A binder for this site on 5,10-methylenetetrahydrofolate reductase had to accommodate two kinds of chemistry. Aspartates, glutamates and lysines offered charged partners, while nearby isoleucines, leucine and methionines offered nonpolar surface. Covering such a site risks stripping water from a charged group without supplying a replacement.

Target sequence: MILTKLVPYNDIKKQLDKKNKIGIVSCNSCAKICGTGGEKEMVKLSERLKKEKYSVVDTDLIGAPCMINQLKKDELKGDTTIVLACVSGIYNLKKIFPKKKIIPGLKTIGLAAIDKNNKPRLIKRLED

Starting antibody Fv: VH: QVKLVQSGAEVKKPGASVKVSCKASGYTFTLYYIAWVRQAPGQGLEWIGEIDPKYGETNYAQKFQGRATMTADTSTSTVYMELSSLRSEDTAVYYCARSEGKGPSLGVWGQGTTVTVSS VL: DIQMTQSPSSLSASVGDRVTITCQASQDIGFFLNWYQQKPGKAPKLLIYYTAYRQSGVPSRFSGSGSGTDYTFTISSLQPEDIATYYCQQSYSYTPTFGGGTKVEIK

Structure prediction before any mutation:
């Protein structure tokens, strides 16, 4: 699995314009396990953006966007999509939706394994 | 508490239709697919199809294409599965199940609805 | 459709034994393999998804591994409450298919 951390909110906001129609899509696998995505984190980000007068027009969960055969999604709503997924999930969404403005919401840290307590533990850090 | 509650048992004759309901609670209904899976007596599990409750989009296994119809009512958080032209081999327990987001792994299951087709 | 061949169809083991169940797919399914537990008279329960990830609340004695066409489910130390039928399911295609099931009993 892939270990991720949240991109700081202000770094996401710098990539937005108030006239953007924002969609938020989250991975419901690795990101949920890491606590950086899933329904809770996606809704939290949506509500924070709406409080600051951004136009959030959609939210959606994808089971495993890092797996190209799991991507049954025909459309990303809005002109801009914030993606709460690892680099593999972001890559696949960019490949399927090459004209969509995609903003990464997570930083990929490295490879992880699940320990006996069902928690991710870093095995190998990426060189970035 | 994420929960799926299905309608009660049905007894039908060959050639009839059956409509089974699945009421969802405890989560945001539109974020997750609902799938239907059946199990004939003493047999394994058979995937029938799925619906995206947000858009009403459906995907059926080829075996059920043309006989199965799934609909969603977002105002009641309820999914329906209708199976037409029933035969004795359609006798099974029918389960609804919630996927993990918009994907095929089935993390929450209803209690099942027994459908018996007999002459 | 992707065919899932699950073995054995049944097994009997003692409490504390290690139990191993296998699934073979008719094509490479890229780790998109889930495991379900079904106790008599009950709905199935997801235990493991994406080959090796345990669903929340699933005990650590349950594990999965595999790649390509060959996948394995293991109970490291069988407990009395583990009497059930276990199913694999490929989730690689948009038409998921299940294995035939493995009935696990205590002898």
């Amino acid at each position: 699995m892939i270990l991720t951390k949240l991109v700081p909110y202000n770094d996401i906001k710098k990539q937005l314009d108030k006239k953007n129609k924002i969609g938020i899509v989250s991975c419901n696998s690795c990101a949920k396990i890491c606590g950086t995505g899933g329904e809770k984190e996606m809704v939290k980000l949506s509500e924070r953006l709406k409080k600051e007068k951004y136009s959030v027009v959609d939210t959606d969960l994808i089971g495993a966007p890092c797996m190209i055969n799991q991507l049954k999604k025909d459309e990303l709503k809005g002109d801009t999509t914030i993606v709460l997924a690892c680099v593999s999930g972001i890559y696949n969404l960019k490949k399927i939706f090459p004209k969509k403005k995609i903003i990464p919401g997570l930083k990929t840290i490295g490879l992880a394994a699940i320990d006996k307590n069902n928690k991710p533990r870093l095995i190998k850090r990426l060189e970035d | 508490q994420v929960k799926l509650v299905q309608s009660g048992a049905e007894v039908k004759k060959p050639g009839a239709s059956v409509k089974v309901s699945c009421k969802a609670s405890g989560y945001t209904f539109t974020l997750y697919y609902i799938a239907w899976v059946r199990q004939a007596p003493g047999q394994g599990l058979e995937w029938i199809g799925e619906i995206d409750p947000k858009y009403g989009e459906t995907n059926y296994a080829q075996k059920f294409q043309g006989r199965a119809t799934m609909t969603a009512d977002t105002s009641t958080s309820t999914v329906y599965m209708e199976l037409s032209s029933l035969r004795s081999e359609d006798t099974a327990v029918y389960y609804c199940a919630r996927s993990e987001g918009k994907g095929p792994s089935l993390g929450v299951w209803g209690q099942g609805t027994t459908v018996t087709v007999s002459s | 459709d992707i065919q899932m061949t699950q073995s054995p169809s049944s097994l009997s083991a003692s409490v504390g034994d290690r139990v191993t169940i296998t699934c073979q797919a008719s094509q490479d399914i890229g780790f998109f393999l889930n495991w379900y537990q079904q106790k008599p008279g009950k709905a199935p329960k997801l235990l493991i998804y994406y080959t090796a990830y345990r669903q929340s609340g699933v005990p650590s004695r349950f594990s999965g591994s595999g790649s390509g066409t060959d996948y394995t489910f293991t109970i490291s130390s069988l407990q009395p409450e583990d009497i059930a039928t276990y199913y694999c399911q490929q989730s690689y295609s948009y038409t998921p298919t299940f294995g035939g099931g493995t009935k696990v009993e205590i002898k």

All structures and binding outcomes here were computed, with no measured affinities to support them. Residues are numbered sequentially along each chain. Each variant was made from, and compared with, the best design so far.

## Variant 1: heavy-chain position 100

The heavy-chain mutation p.Glu100Gln, in CDR-H3, gave a better predicted binder and was carried forward. Glutamate had formed a salt bridge with target Lys32; glutamine instead hydrogen-bonded through its backbone to target Asn28. That exchange did not obviously explain the gain, although a neutral amide may have been less costly to desolvate than a carboxylate.

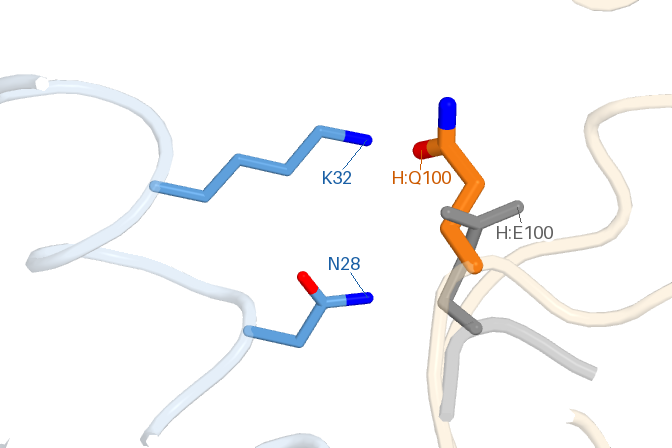
Heavy-chain p.Glu100Gln beside target Asn28 and Lys32, with the old side chain gray, the new one orange and target residues blue. Each close-up shows one of several predicted models, with close polar atoms joined by dashes; the discussion ignores those that don't recur across predictions.

## Variant 2: heavy-chain position 57

In CDR-H2, heavy-chain p.Glu57Lys was predicted to strengthen binding and was retained. The original glutamate had sat close to target Asp74, bringing two negative charges together. Lysine lay against that aspartate and formed a salt bridge with it. Relief of repulsion, the new attraction, or both could have accounted for the improvement.

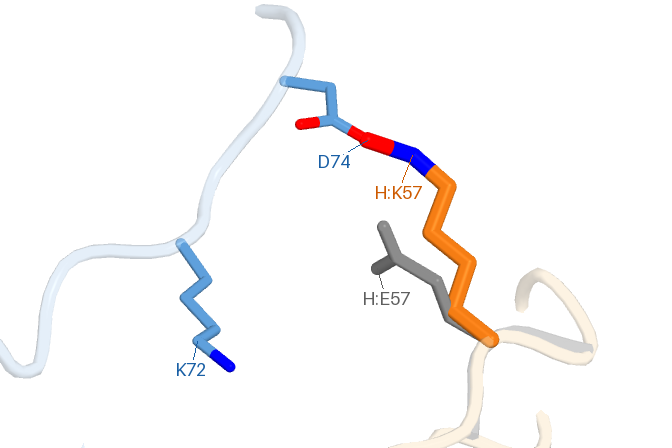
Heavy-chain p.Glu57Lys with target Lys72 and Asp74.

## Variant 3: heavy-chain position 31

Heavy-chain p.Leu31Trp, in CDR-H1, left predicted binding about the same and was not adopted. Leucine had rested against target Glu39, Met42, Asp60 and Leu61. Tryptophan kept these contacts, reached target Val43 and hydrogen-bonded to target Thr59. Losses elsewhere, including the hydrogen bond from heavy-chain Thr28 to target Glu39, may have offset the larger footprint.

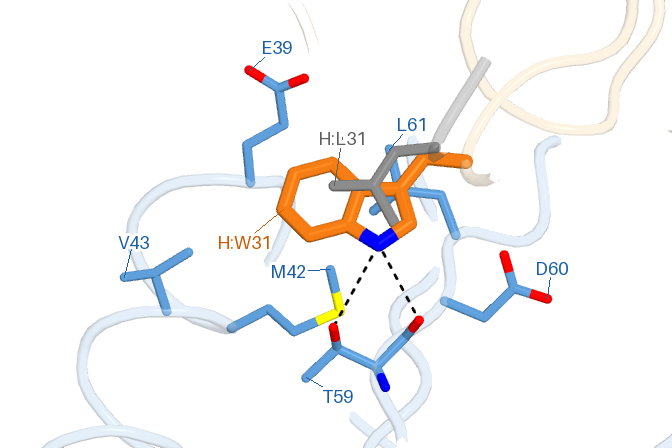
Heavy-chain p.Leu31Trp among target Glu39, Met42, Val43, Thr59, Asp60 and Leu61.

## Variant 4: heavy-chain position 103

With heavy-chain p.Gly103His, in CDR-H3, the antibody was about as likely to bind, by the model, so glycine stayed. Glycine had only grazed target Gly63, whereas histidine pressed against it, and heavy-chain Lys102 gained contact with target Ile62. There was evidently room for a ring, but little reward for adding one.

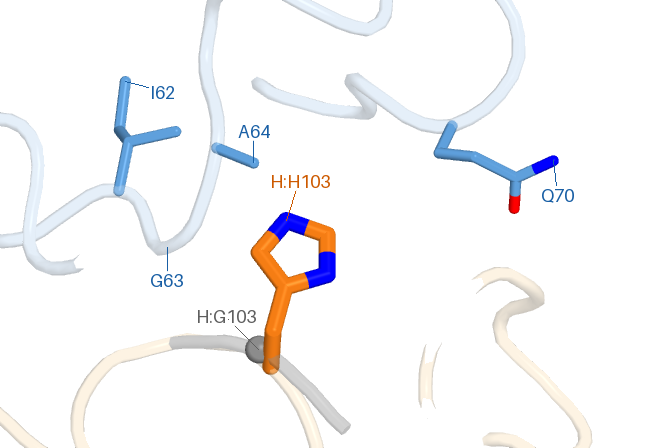
Heavy-chain p.Gly103His near target Ile62, Gly63, Ala64 and Gln70.

## Variant 5: heavy-chain position 32

Predicted binding was essentially unchanged by heavy-chain p.Tyr32His, in CDR-H1, and the mutation was set aside. Tyrosine had hydrogen-bonded to target Glu39 while packing against both it and target Leu61. Histidine gave up the packing but preserved the hydrogen bond, suggesting that a polar partner for the carboxylate mattered more than ring size.

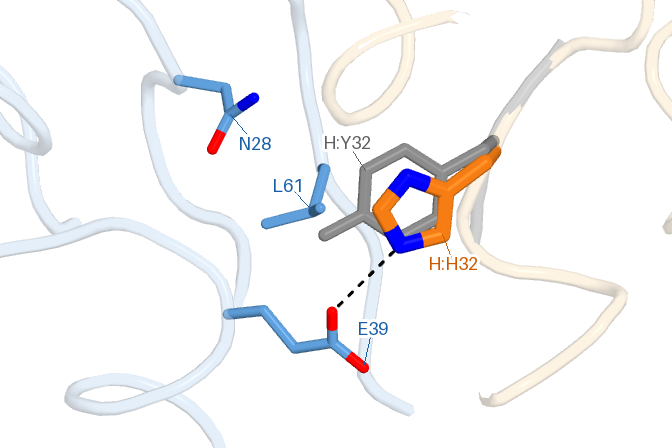
Heavy-chain p.Tyr32His with target Asn28, Glu39 and Leu61.

## Variant 6: heavy-chain position 32

Heavy-chain p.Tyr32Asp produced a poorer predicted binder and was discarded. Aspartate made no persistent target contact. Heavy-chain Thr28 also lost its hydrogen bond to target Glu39, and heavy-chain Leu31 lost contact with target Met42 and Leu61. Unlike tyrosine or histidine, a short, negatively charged side chain could not donate a hydrogen bond to Glu39 and probably repelled it.

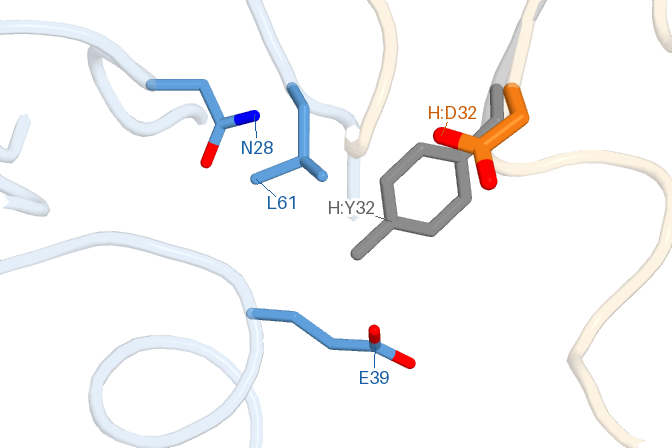
Heavy-chain p.Tyr32Asp with target Asn28, Glu39 and Leu61.

## Variant 7: heavy-chain position 31

The model judged the heavy-chain p.Leu31Phe variant less likely to bind, and leucine was kept. Phenylalanine still met target Glu39 and Met42 and added Val43 and Thr59, but gave up Asp60 and Leu61. Bulk alone was an unlikely cause, since tryptophan had been tolerated. Both leucine and tryptophan reached Asp60 and Leu61, so those contacts may have made the difference.

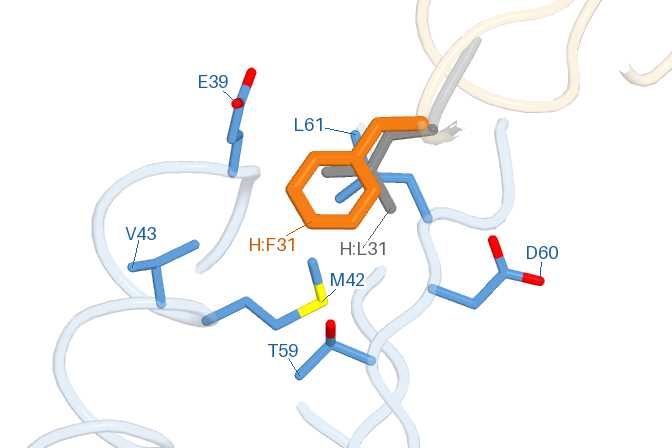
Heavy-chain p.Leu31Phe among target Glu39, Met42, Val43, Thr59, Asp60 and Leu61.

## Variant 8: light-chain position 32

In CDR-L1, light-chain p.Phe32Ser was predicted to weaken binding and was dropped. Phenylalanine had covered target Ala64 and Met67, whereas serine only brushed target Met67 and Gln70. Light-chain Tyr50 picked up contact with Met67, but several heavy-chain contacts disappeared. A small polar group was probably an inadequate cover for this nonpolar patch.

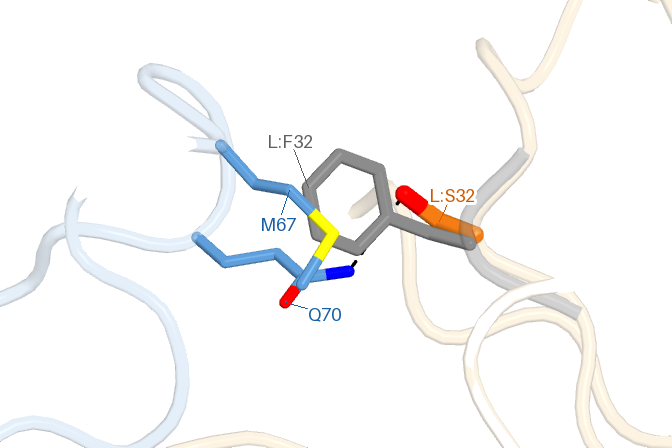
Light-chain p.Phe32Ser near target Met67 and Gln70, with the old binder superimposed on the new pose.

## Variant 9: light-chain position 53

A poorer predicted binder resulted from light-chain p.Tyr53Leu, in CDR-L2, so tyrosine remained. Its ring had spanned target Ile33, Ile114 and Asn118; leucine reached only the isoleucines. Light-chain Tyr49 and Tyr50 also lost contact with target Ile33 and Met1, respectively. Hydrophobicity alone seemed insufficient, perhaps because the broad ring helped position its neighbors.

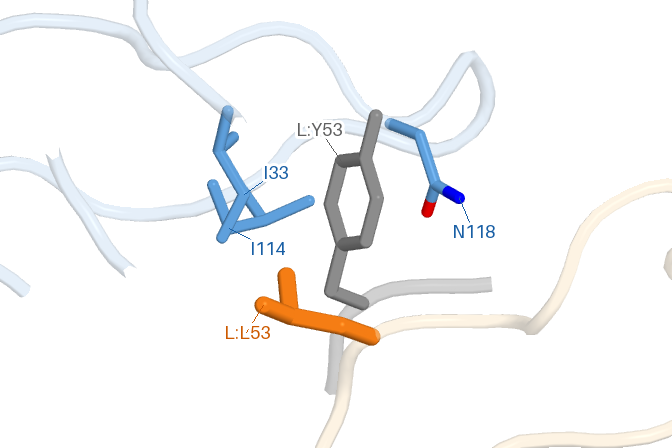
Light-chain p.Tyr53Leu against target Ile33, Ile114 and Asn118.

## Variant 10: light-chain position 95

Light-chain p.Thr95Pro, in CDR-L3, gave a far better predicted binder and was carried forward. Neither residue made lasting contact with the target. Elsewhere, heavy-chain Tyr33 gained a hydrogen bond to target Lys72, and heavy-chain Tyr55 gained one to the backbone of target Glu75. The heavy-chain Gln100 bond to target Asn28 disappeared, as did light-chain Tyr94 packing against Lys72.

The effect was presumably indirect. Proline restricts backbone motion and is common at this position in kappa light chains, so it may have stabilized a loop shape that seated both chains more favorably.

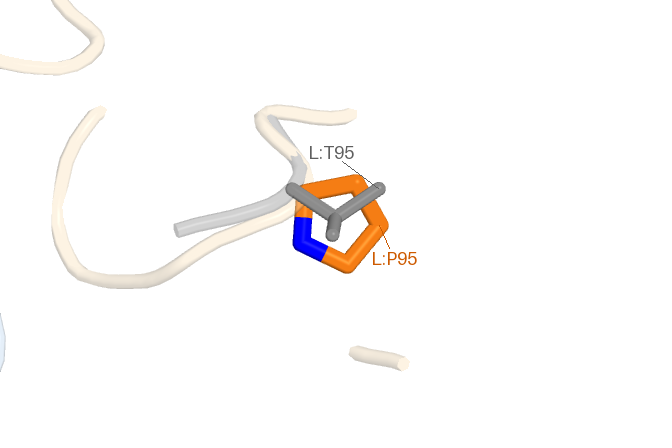
Light-chain p.Thr95Pro, with no target residue close enough to be drawn.

## Variant 11: heavy-chain position 101

Heavy-chain p.Gly101Tyr, in CDR-H3, was predicted to weaken binding greatly and was rejected. Glycine had lightly touched target Asn28, Leu61, Ile62 and Gly63. Tyrosine packed against target Asn28, Ser29 and Gly63, but heavy-chain Lys102 lost its packing against target Asp60, and the newly gained heavy-chain Tyr33 and Tyr55 hydrogen bonds vanished. The ring probably disturbed a loop that needed to lie close to the target.

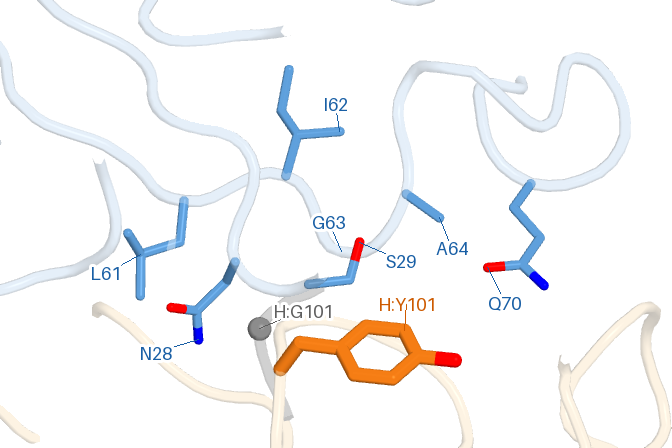
Heavy-chain p.Gly101Tyr among target Asn28, Ser29, Leu61, Ile62, Gly63, Ala64 and Gln70.

## Variant 12: heavy-chain position 57

The heavy-chain p.Lys57Thr variant was a comparable predicted binder, and lysine stayed in place. Threonine made only glancing contact with target Lys72 and Asp74, forfeiting the salt bridge to Asp74. Because that loss cost little, the earlier gain at this position probably came mainly from removing the repulsive glutamate.

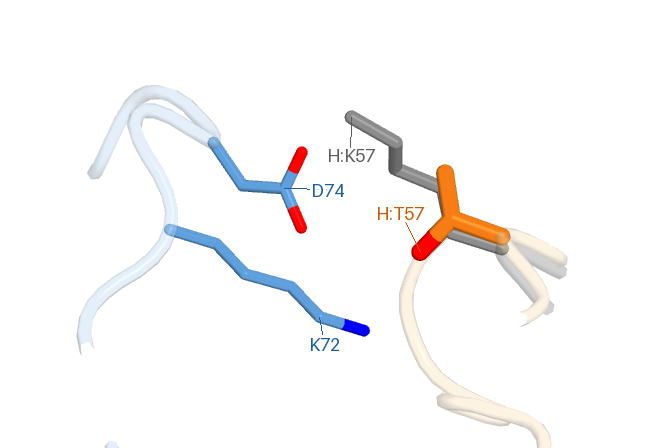
Heavy-chain p.Lys57Thr with target Lys72 and Asp74.

## Variant 13: heavy-chain position 102

After heavy-chain p.Lys102Tyr, in CDR-H3, the antibody was far less likely to bind, by the model, and the mutation was abandoned. Lysine had formed a salt bridge with target Asp60 and backbone-to-backbone hydrogen bonds with target Leu61 and Gly63. Tyrosine engaged target Ser29, Cys30 and Ile33 instead, and the heavy-chain Tyr33 and Tyr55 hydrogen bonds were lost. The charge pair may have anchored the loop where its backbone could meet the target's.

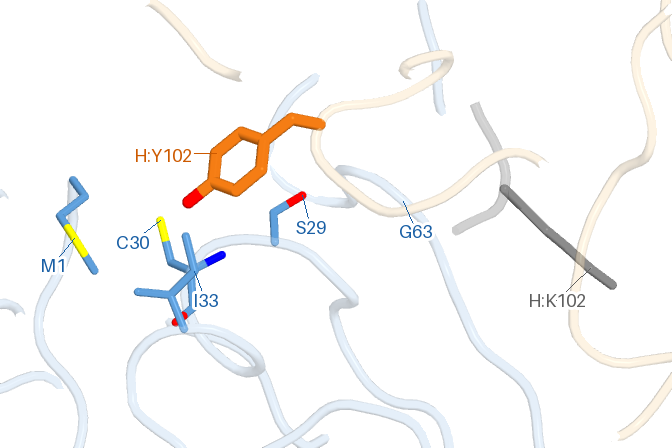
Heavy-chain p.Lys102Tyr near target Met1, Ser29, Cys30, Ile33 and Gly63, with the old binder superimposed on the new pose.

## Variant 14: light-chain position 52

Light-chain p.Ala52Val, in CDR-L2, yielded a much poorer predicted binder and was not kept. Alanine had fitted against target Ile114, yet the larger valine scarcely touched target Ile114 and Asn118. Light-chain Tyr50 lost contact with target Cys30 and Ile33, and heavy-chain Tyr33 lost its bond to target Lys72. The branched side chain may have forced the loop out of a snug fit.

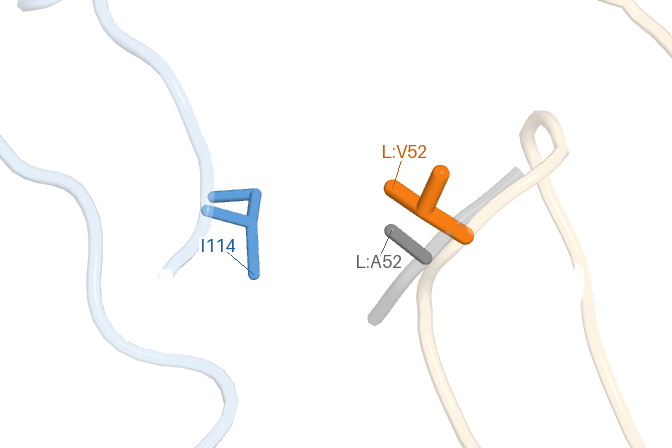
Light-chain p.Ala52Val beside target Ile114.

## Variant 15: light-chain position 92

In CDR-L3, light-chain p.Tyr92Phe made no appreciable difference to predicted binding, and tyrosine was retained. Both rings lay against target Met67, although the binder's backbone hydrogen bond from this position to target Gln70 was lost. Neither that bond nor the hydroxyl appeared essential.

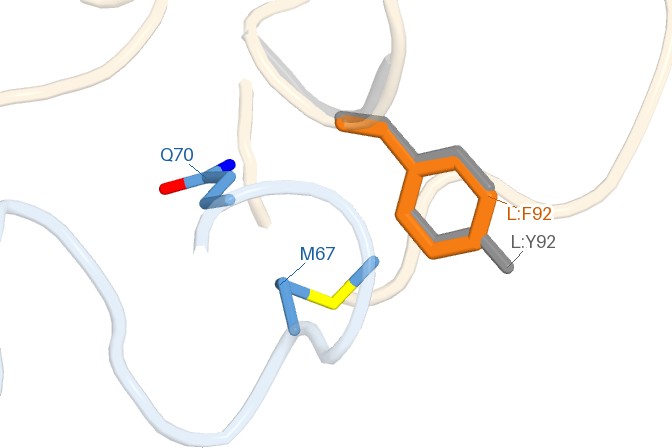
Light-chain p.Tyr92Phe with target Met67 and Gln70.

## The final design and the target's preferences

The best design overall was variant 10, which combined heavy-chain p.Glu57Lys and p.Glu100Gln with light-chain p.Thr95Pro. It was a far better predicted binder than the starting antibody, and its interface was modelled with confidence.

Final sequence: VH: QVKLVQSGAEVKKPGASVKVSCKASGYTFTLYYIAWVRQAPGQGLEWIGEIDPKYGKTNYAQKFQGRATMTADTSTSTVYMELSSLRSEDTAVYYCARSQGKGPSLGVWGQGTTVTVSS VL: DIQMTQSPSSLSASVGDRVTITCQASQDIGFFLNWYQQKPGKAPKLLIYYTAYRQSGVPSRFSGSGSGTDYTFTISSLQPEDIATYYCQQSYSYPPTFGGGTKVEIK

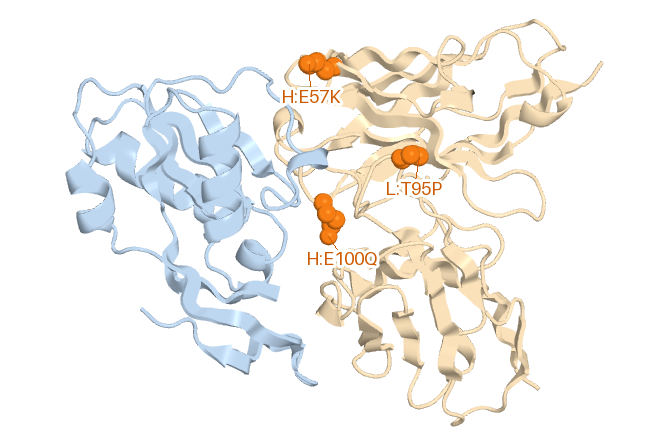
The final complex, with the target pale blue, the binder pale orange and the side chains that differ from the start shown as orange spheres.

On the heavy chain, the predictions favored side chains suited to the target's carboxylates: lysine at 102 for Asp60, a hydrogen-bonding ring at 32 for Glu39, and a positive or neutral residue at 57 near Asp74. Position 100 did better with glutamine than glutamate, and 101 with glycine than tyrosine. Position 31 accepted leucine or tryptophan, both of which reached target Asp60 and Leu61.

On the light chain, they favored aromatic rings at 32, over target Ala64 and Met67, and at 53, over target Ile33 and Ile114. Either tyrosine or phenylalanine served at 92. Small alanine suited 52, and proline at 95 apparently supported the interface without touching the target.

The predictions argued against placing acids beside target Glu39 or Asp74, adding bulk at heavy-chain 101 or light-chain 52, and replacing heavy-chain Lys102 with an uncharged ring. Extra contacts at one position were a poor guide to modelled binding when they came at the expense of contacts elsewhere.